Reshaping a helical minibinder against ClpS

The surface covered here belongs to ClpS, the adapter protein of the ATP-dependent Clp protease, from Actinomycetes. It consists of an exposed loop, the helix that follows it, and the ends of two neighbouring helices. The binder has 93 residues, arranged in three helices and a short C-terminal tail.

Target sequence: MGPVSGTAPVELERPETDDVVLPDTPWITIVWNDPINLMSYVTYVFQTYFSYPRKKAEKLMMDVHKRGKAIVSSGSREEMERDVEAMHSYGLWATLEKSGKGGRGGRGGDGKSGDV

Starting binder: DDDERFERLMEELDELSERLFKKLFKRIRKRYRHKGPHDPEEWRRAVREFFREFREKFKEEIEKIIKRYRRENDDDDNEELIEDLFKWFLYPI

The two are predicted to dock like this:
């Protein structure tokens, strides 16, 4: 039962209303500091899985190192479940949470320190 | 000029680490088959073991790269640069 769509727009999540569809609080993937991993390895994972440029991947890694955690992506619940599973498959400590802030660009917006 | 050489050194070290990460991680996945480990803690323990091996292998390879870099730069011996690079690439998160 894997997450499927990396980009599926689910504009049908609340089709009952004719109002402007307000963005739900987006879901986020948080990577936590876990000293079994190396700074260079965490950077590598962010570059490899998310295809982030090195500068962004290093910024997110430094957030994990210095602040204990980083928001590495944001989006739908299904997308973030997929991201969390991917982080686990790389051996990183990651969790899924519902964010209190809407995305501004969906992903890097919430990991603002990491989007460029 | 020094910045350019340093950037090339960093690129070589990145390529080395990426190659080692891919190789060692493929090996750990093969050990646990395609299903992954039954226990996340066992998986994390295997990853920790794998990083111990990575540190040793990376140290051997990085010393060769740095020695070549120093020879090309006319004996400008920079022990602190080397230690900083080791720490940067080998620092636990």
């Amino acid at each position: 039962m894997g997450p499927v769509s990396g980009t599926a727009p689910v504009e049908l999540e609340r089709p009952e209303t004719d109002d402007v569809v307000l963005p739900d609080t987006p879901w986020i993937t948080i990577v936590w500091n876990d000293p079994i991993n190396l700074m260079s390895y965490v950077t590598y994972v962010f570059q490899t899985y998310f295809s982030y440029p090195r500068k962004k991947a290093e910024k997110l890694m430094m957030d994990v190192h210095k602040r204990g955690k980083a928001i590495v992506s944001s989006g739908s619940r299904e997308e973030m479940e997929r991201d969390v599973e991917a982080m686990h498959s790389y051996g990183l400590w990651a969790t899924l949470e519902k964010s209190g802030k809407g995305g501004r660009g969906g992903r890097g917006g919430d990991g603002k320190s990491g989007d460029v | 000029d020094d910045d350019e050489r340093f950037e090339r050194l960093m690129e070589e070290l990145d390529e080395l680490s990426e190659r080692l990460f891919k190789k060692l991680f493929k090996r750990i996945r093969k050990r646990y088959r395609h299903k992954g480990p039954h226990d996340p803690e066992e998986w994390r323990r295997a990853v920790r073991e794998f990083f111990r091996e990575f540190r040793e292998k990376f140290k051997e390879e990085i010393e060769k790269i740095i020695k070549r870099y120093r020879r090309e730069n006319d004996d400008d011996d920079n022990e602190e640069l080397i230690e900083d690079l080791f720490k940067w690439f080998l620092y636990p998160i």

The structures and the effects on binding all come from a prediction model, so they are presumably sensible estimates, but none has been measured.

At the start, the binder's first helix lies against target S40, Y41, Y44 and Y90, and its second crosses target I36, N37 and L38. The tail pairs its backbone with target N37 and M39 and sets the binder's I93 among target M39, V42, M61 and V64. Each round alters the incumbent, the best design so far, and is judged against it. Substitutions are always in the binder.

Round 1 makes F21V and P92W. The binder's F21 rests on target S40, Y41 and Y44, while its P92 only grazes the stretch around target N37 and M39. The variant ranks worse and is dropped. The model cannot place it with confidence, so there are no new contacts to read. Valine may cover too little of the target's tyrosines, and losing the proline may loosen the tail.

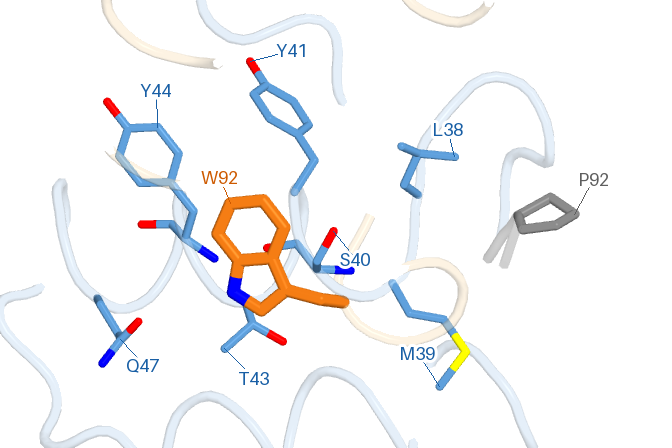
P92W, with the variant laid onto the earlier pose near target L38, M39 and S40; in the close-ups the old side chain is gray, the new one orange and the target's residues blue. Each close-up shows one of several predicted models, with close polar atoms joined by dashes; the text counts only contacts that most of the models share.

Round 2 pairs F51M with P92E, replacing the ring that lies across target I36, N37, L38 and Y41 along with the same lightly touching proline. The pair is predicted to diminish binding and is not kept. Again no reliable pose emerges. The proline is the common factor so far, and its ring may restrain the tail in a shape that suits the target.

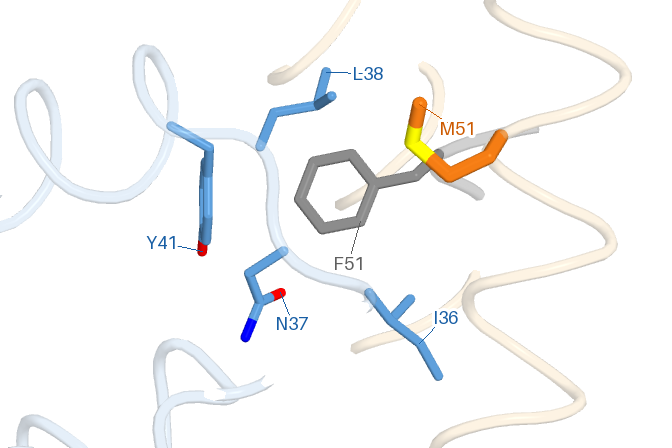
F51M beside target I36, N37, L38 and Y41.

Round 3 combines K22R, F51Y and P92K. The binder's K22 leans on target Y44, and the other two positions have the contacts just described. By the model, this design is less likely to bind, and the incumbent stays. Its placement is uncertain too. Aromatic, acidic and basic replacements for the proline have now all accompanied a lost pose, which points toward a backbone role, though none came alone.

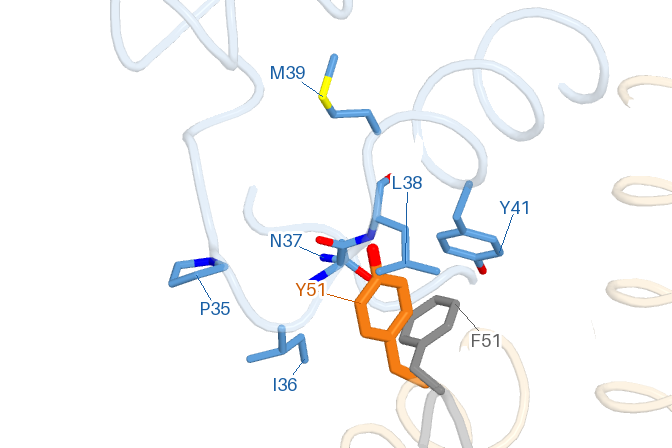
F51Y, with the variant laid onto the earlier pose near target I36, N37, L38 and Y41.

Round 4 tries K22E, at the lysine against target Y44, and V47L, at a valine touching target I36. These are expected to enhance affinity, and both pass into a new incumbent. The glutamate still leans on Y44. The leucine keeps I36 and reaches target G91, which the binder's W43 now also meets. A glycine leaves room for a partner's side chain, so the longer leucine may be filling that space, although the charge reversal could contribute.

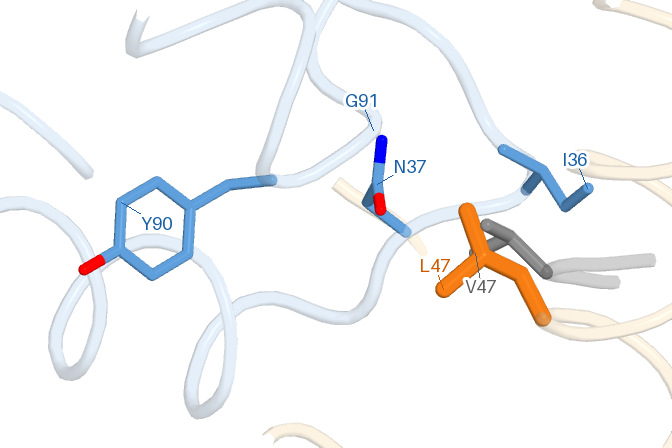
V47L with target I36, Y90 and G91.

Round 5 makes F21L, L47G and Y91M. Besides the ring on target Y41 and Y44 and the leucine on target I36 and G91, this changes a tyrosine that lies against target M39 and hydrogen-bonds to it, backbone to backbone. The variant is predicted to bind far worse and is discarded, with no trustworthy pose. Glycine removes a side chain and tends to destabilize a helix, making it a plausible culprit, but three contact sites change at once.

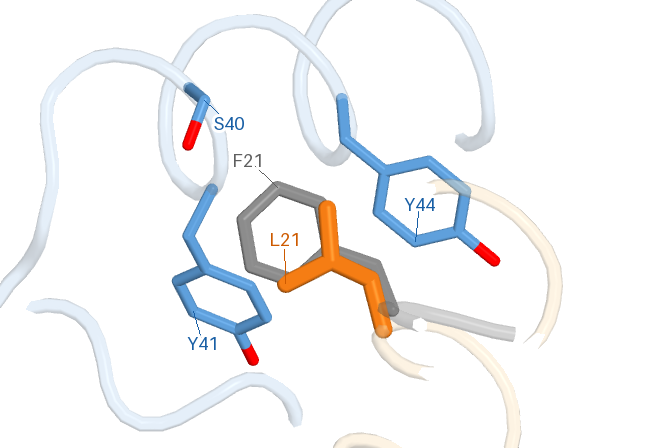
F21L beside target S40, Y41 and Y44.

Round 6 joins F21L to K87F and I93F. The binder's K87 just brushes target M39, whereas its I93 fills the hollow lined by target M39, V42, M61 and V64. The result ranks worse and is set aside. In the binder, L21 keeps target Y41 and Y44 but loses S40, F87 finds no lasting partner, and F93 retains the isoleucine's contacts while adding target L38. Thinner coverage at position 21 could be the cost, or the terminal ring may fit less comfortably than its contacts suggest.

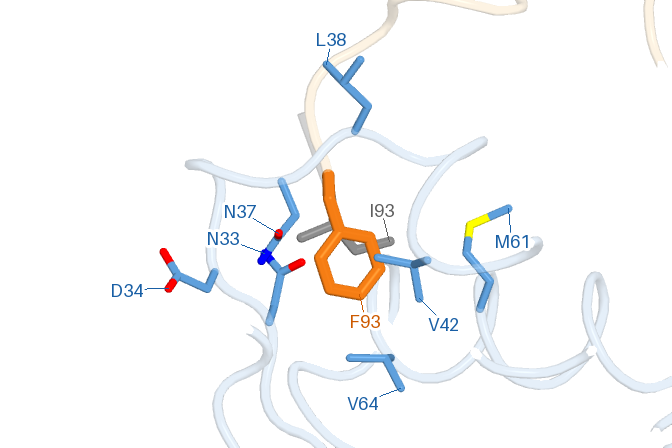
I93F among target N33, N37, L38, V42, M61 and V64.

Round 7 brings R31A, F89W and I93L. The binder's R31 has no stable contact, its F89 touches target S40 and bonds to it through the backbone, and its I93 occupies the hollow, with backbone bonds to target N33, N37 and H65. This design is more likely to bind, by the model, and becomes the incumbent. The alanine stays clear of the target, W89 keeps the S40 bond, and L93 holds the hollow but gives up the N33 bond. Elsewhere the binder's I28 gains target Y41 and Y90 and its R29 gains Y90, while its E22 and W43 slip from target Y44 and G91. The first helix seems to settle differently, an effect that cannot be assigned to one substitution.

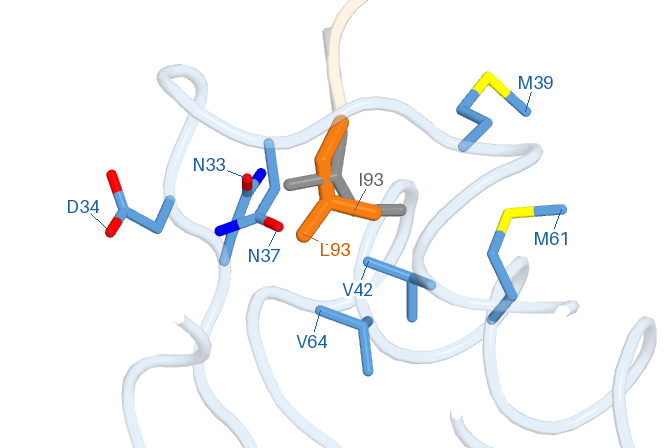
I93L among target N33, N37, M39, V42, M61 and V64.

Round 8 puts F21W at the ring on target S40, Y41 and Y44, and L93Y at the leucine in the hollow. Affinity is expected to fall, so neither is retained. The tryptophan adds target L38 and a hydrogen bond to S40, but the tyrosine loses target M61, V64 and the terminal backbone bonds. The binder's Y91 also loses its backbone bond to target M39, and its L24 and I28 lose Y41 and Y90 respectively. A long ring with a polar tip probably sits badly in this greasy hollow and unseats the tail.

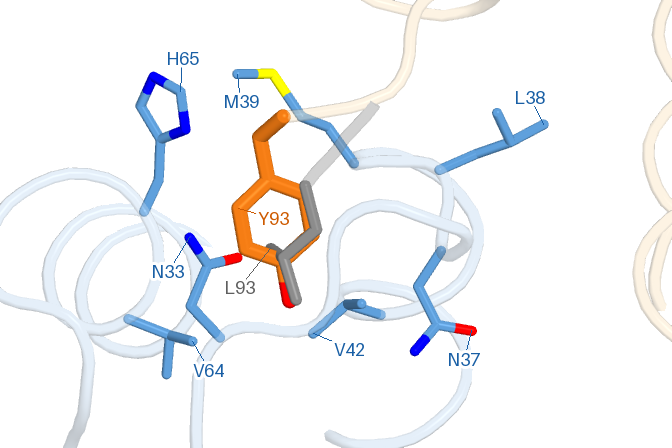
L93Y near target N37, M39, V42, V64 and H65.

Round 9 makes R29M and L47I, where the arginine lies on target Y90 and the leucine on target G91. The variant is predicted to bind worse, leaving the incumbent in place. The methionine only skims target S89, the isoleucine still meets G91, and the binder's I28 comes off target Y41. Lost packing on the two tyrosines may matter, as may isoleucine's branch close to the backbone, which is less comfortable in a helix.

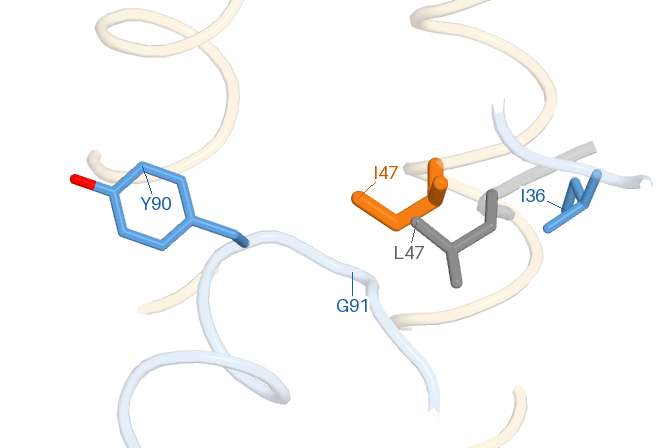
L47I with target I36, Y90 and G91.

Round 10 combines L24E, at a leucine resting on target Y41, with L93I in the hollow. It ranks far worse and is rejected. The isoleucine restores the terminal contacts of the starting design, but the glutamate holds nothing steadily. The binder's I28 loses target Y41 and Y90 and its Y32 loses packing on target E85, though its L47 regains target I36. Since isoleucine has served in earlier incumbents, the likelier cause is a charge placed in the nonpolar face that covers Y41.

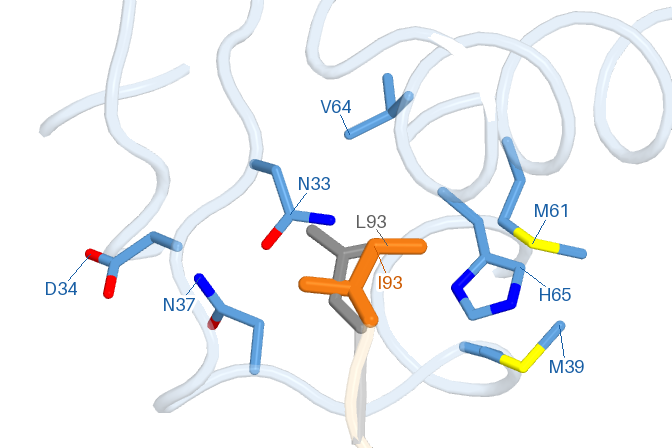
L93I among target N33, N37, M39, M61, V64 and H65.

Round 11 tries F25A and W43Y. The phenylalanine lies on target Y44 and Y90, and the tryptophan now only grazes target H88 and G91. Together they are predicted to boost binding, and both are carried forward. The alanine keeps Y90 alone, while the tyrosine hydrogen-bonds to the backbone of H88 and G91. Backbone groups at the end of a helix often lack partners, so a hydroxyl suits this spot. Those bonds may explain the gain, though the smaller alanine might also let the first helix sit more easily.

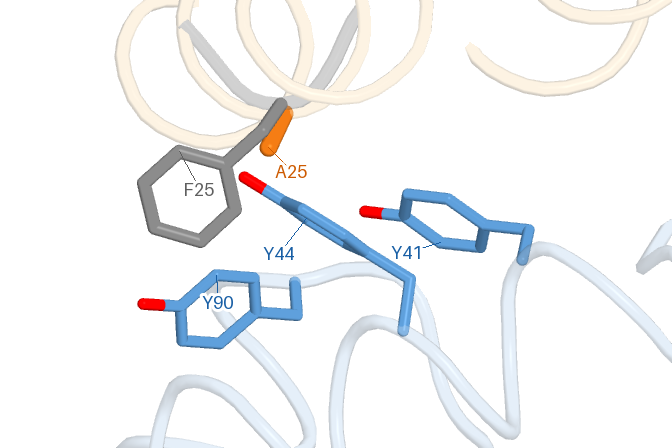
F25A with target Y41, Y44 and Y90.

Round 12 makes Y32D, R44Y and L47V. The binder's Y32 hydrogen-bonds to target E85 and lies along H88 and S89, its R44 forms a salt bridge with target D34 and touches I36, and its L47 covers target G91. The set is expected to reduce affinity and is dropped. All three replacements make only glancing contact, and the binder's Y43 loses its bond to G91. The missing salt bridge, the shorter valine and an aspartate near the acidic target E85 could each contribute.

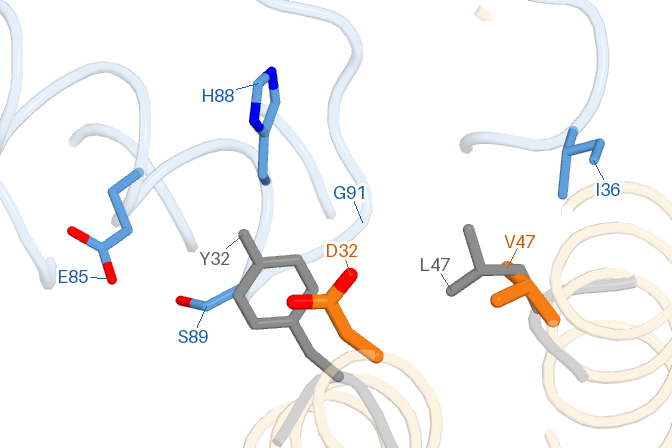
Y32D and L47V with target I36, E85, H88, S89 and G91.

Round 13 pairs D3E, at a residue without steady contact, with F54V, at a ring on target L38. Predicted binding is essentially unchanged, and the incumbent stands. The glutamate stays out of contact and the valine scarcely reaches L38, suggesting that this bit of packing adds little.

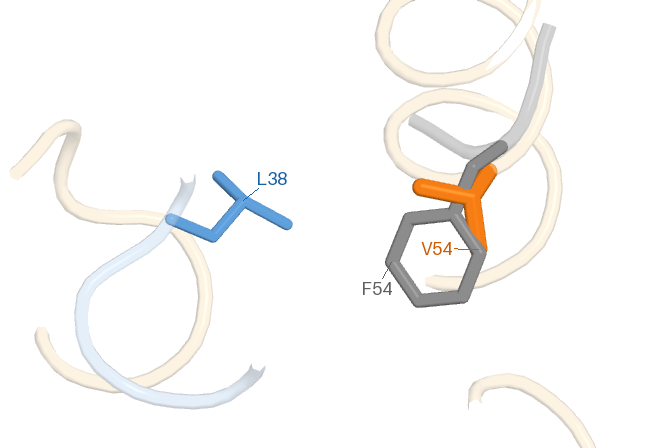
F54V beside target L38.

Round 14 introduces E22R, I65V and L85W. The glutamate now only brushes target Y44, and the other two have no persistent target contact. The variant ranks about level and is not adopted. The arginine brushes Y44 in turn, and the others remain off the interface. Charge at position 22 appears unimportant here, which indirectly favors the leucine as the source of the gain in round 4.

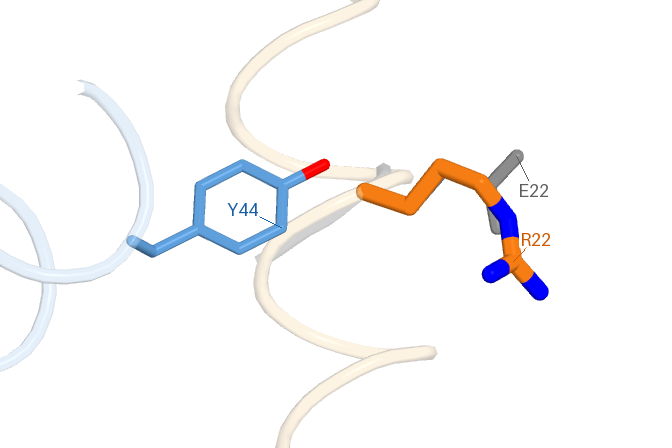
E22R beside target Y44.

Round 15 makes K35Y, F51M and R68K. Only the phenylalanine has lasting contacts, with target I36, N37, L38 and Y41. The model finds the variant about as likely to bind, so the incumbent is kept. The methionine holds all of these except L38, and the other replacements stay away. A flexible nonpolar chain seems adequate here, which casts further suspicion on the proline substitution in round 2.

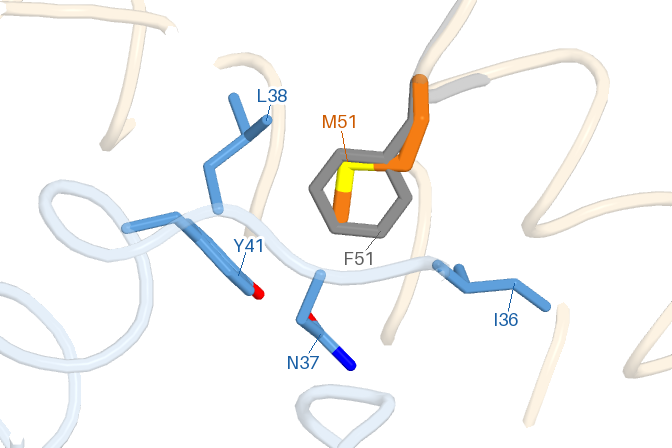
F51M with target I36, N37, L38 and Y41.

Round 16 combines A25S, at the alanine on target Y90, with Y32N, at the tyrosine on target E85, H88 and S89. This pair is predicted to diminish binding and is left behind. The serine touches target Y41 as well as Y90. The asparagine gives up E85 and bonds to the backbone of H88 and S89, while the binder's Y43 loses its bonds to target H88 and G91. One short polar side chain may be displacing a better arrangement of two tyrosines, though a hydroxyl at position 25 could also be costly.

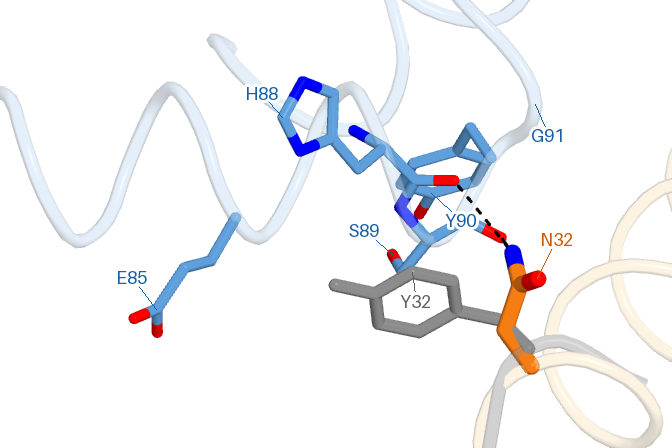
Y32N with target E85, H88, S89 and G91.

Round 17 tries R48Y and L90D, replacing an arginine against target I36 and a leucine that skims target L38. No real change in affinity is expected, and neither is taken up. Each replacement keeps the old contact, and the binder's L93 recovers its backbone bond to target N33. A ring can apparently cover I36 about as well as the arginine's long stem.

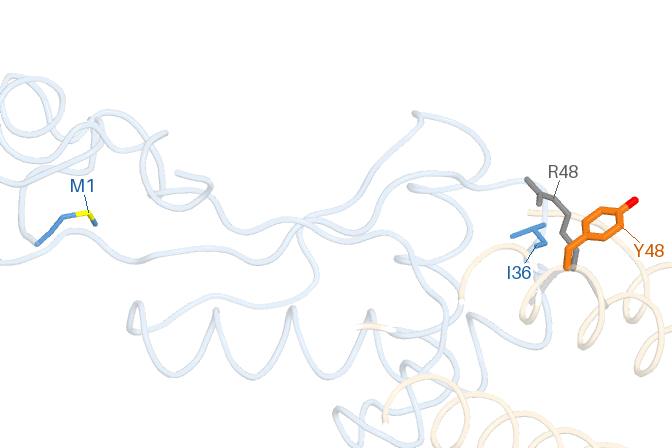
R48Y with target I36 and M1.

Round 18 makes R29I and Y91V. The arginine lies on target Y90 and now hydrogen-bonds to it and to S89, and the tyrosine has its packing and backbone bond with target M39. The variant ranks about the same, and the incumbent remains. The isoleucine rests on S89 and Y90 without hydrogen bonds, and the valine preserves both interactions with M39. Keeping those contacts may matter more than which side chain supplies them.

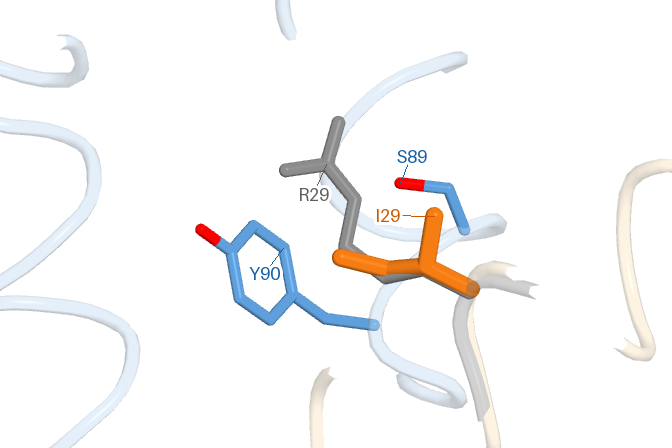
R29I beside target S89 and Y90.

The best design overall is the one from round 11, carrying K22E, F25A, R31A, W43Y, V47L, F89W and I93L. It ranks far better than the start, and its interface is predicted with confidence.

Final binder: DDDERFERLMEELDELSERLFEKLAKRIRKAYRHKGPHDPEEYRRALREFFREFREKFKEEIEKIIKRYRRENDDDDNEELIEDLFKWWLYPL

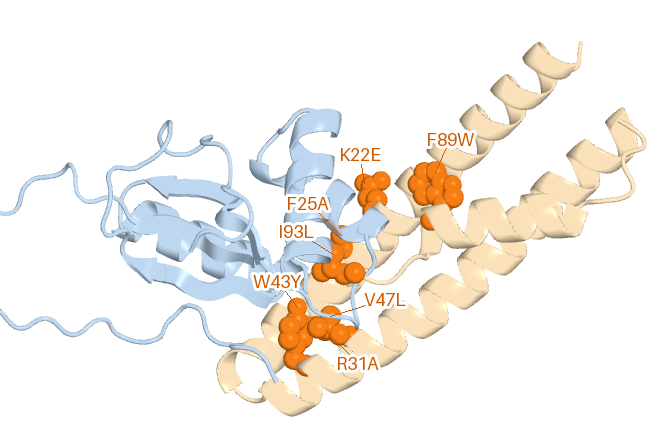
The whole final complex, with the target pale blue, the binder pale orange and the side chains that differ from the start as orange spheres.

What the predictions favor on this target begins with a tail that pairs its backbone with target N37 and M39 and ends in an aliphatic side chain among target M39, V42, M61 and V64. That means leucine at binder position 93, preceded by proline, with tyrosine or valine at 91. Target Y41 and Y90 are best covered by a nonpolar helical face, here the binder's F21, L24, A25 and I28. Tyrosines at binder positions 32 and 43 supply hydrogen bonds to target E85 and to the backbone of H88 and G91, with binder L47 over G91 and binder R44 opposite target D34. Binder position 51 takes phenylalanine or methionine, and positions 22, 48 and 54 look forgiving.

The predictions argue against a charge at binder position 24, a ring at 93, short polar residues at 32, shortened or beta-branched residues at 47, and replacing the binder's F21 or P92. Because every round changes several residues together, each of these preferences remains an inference.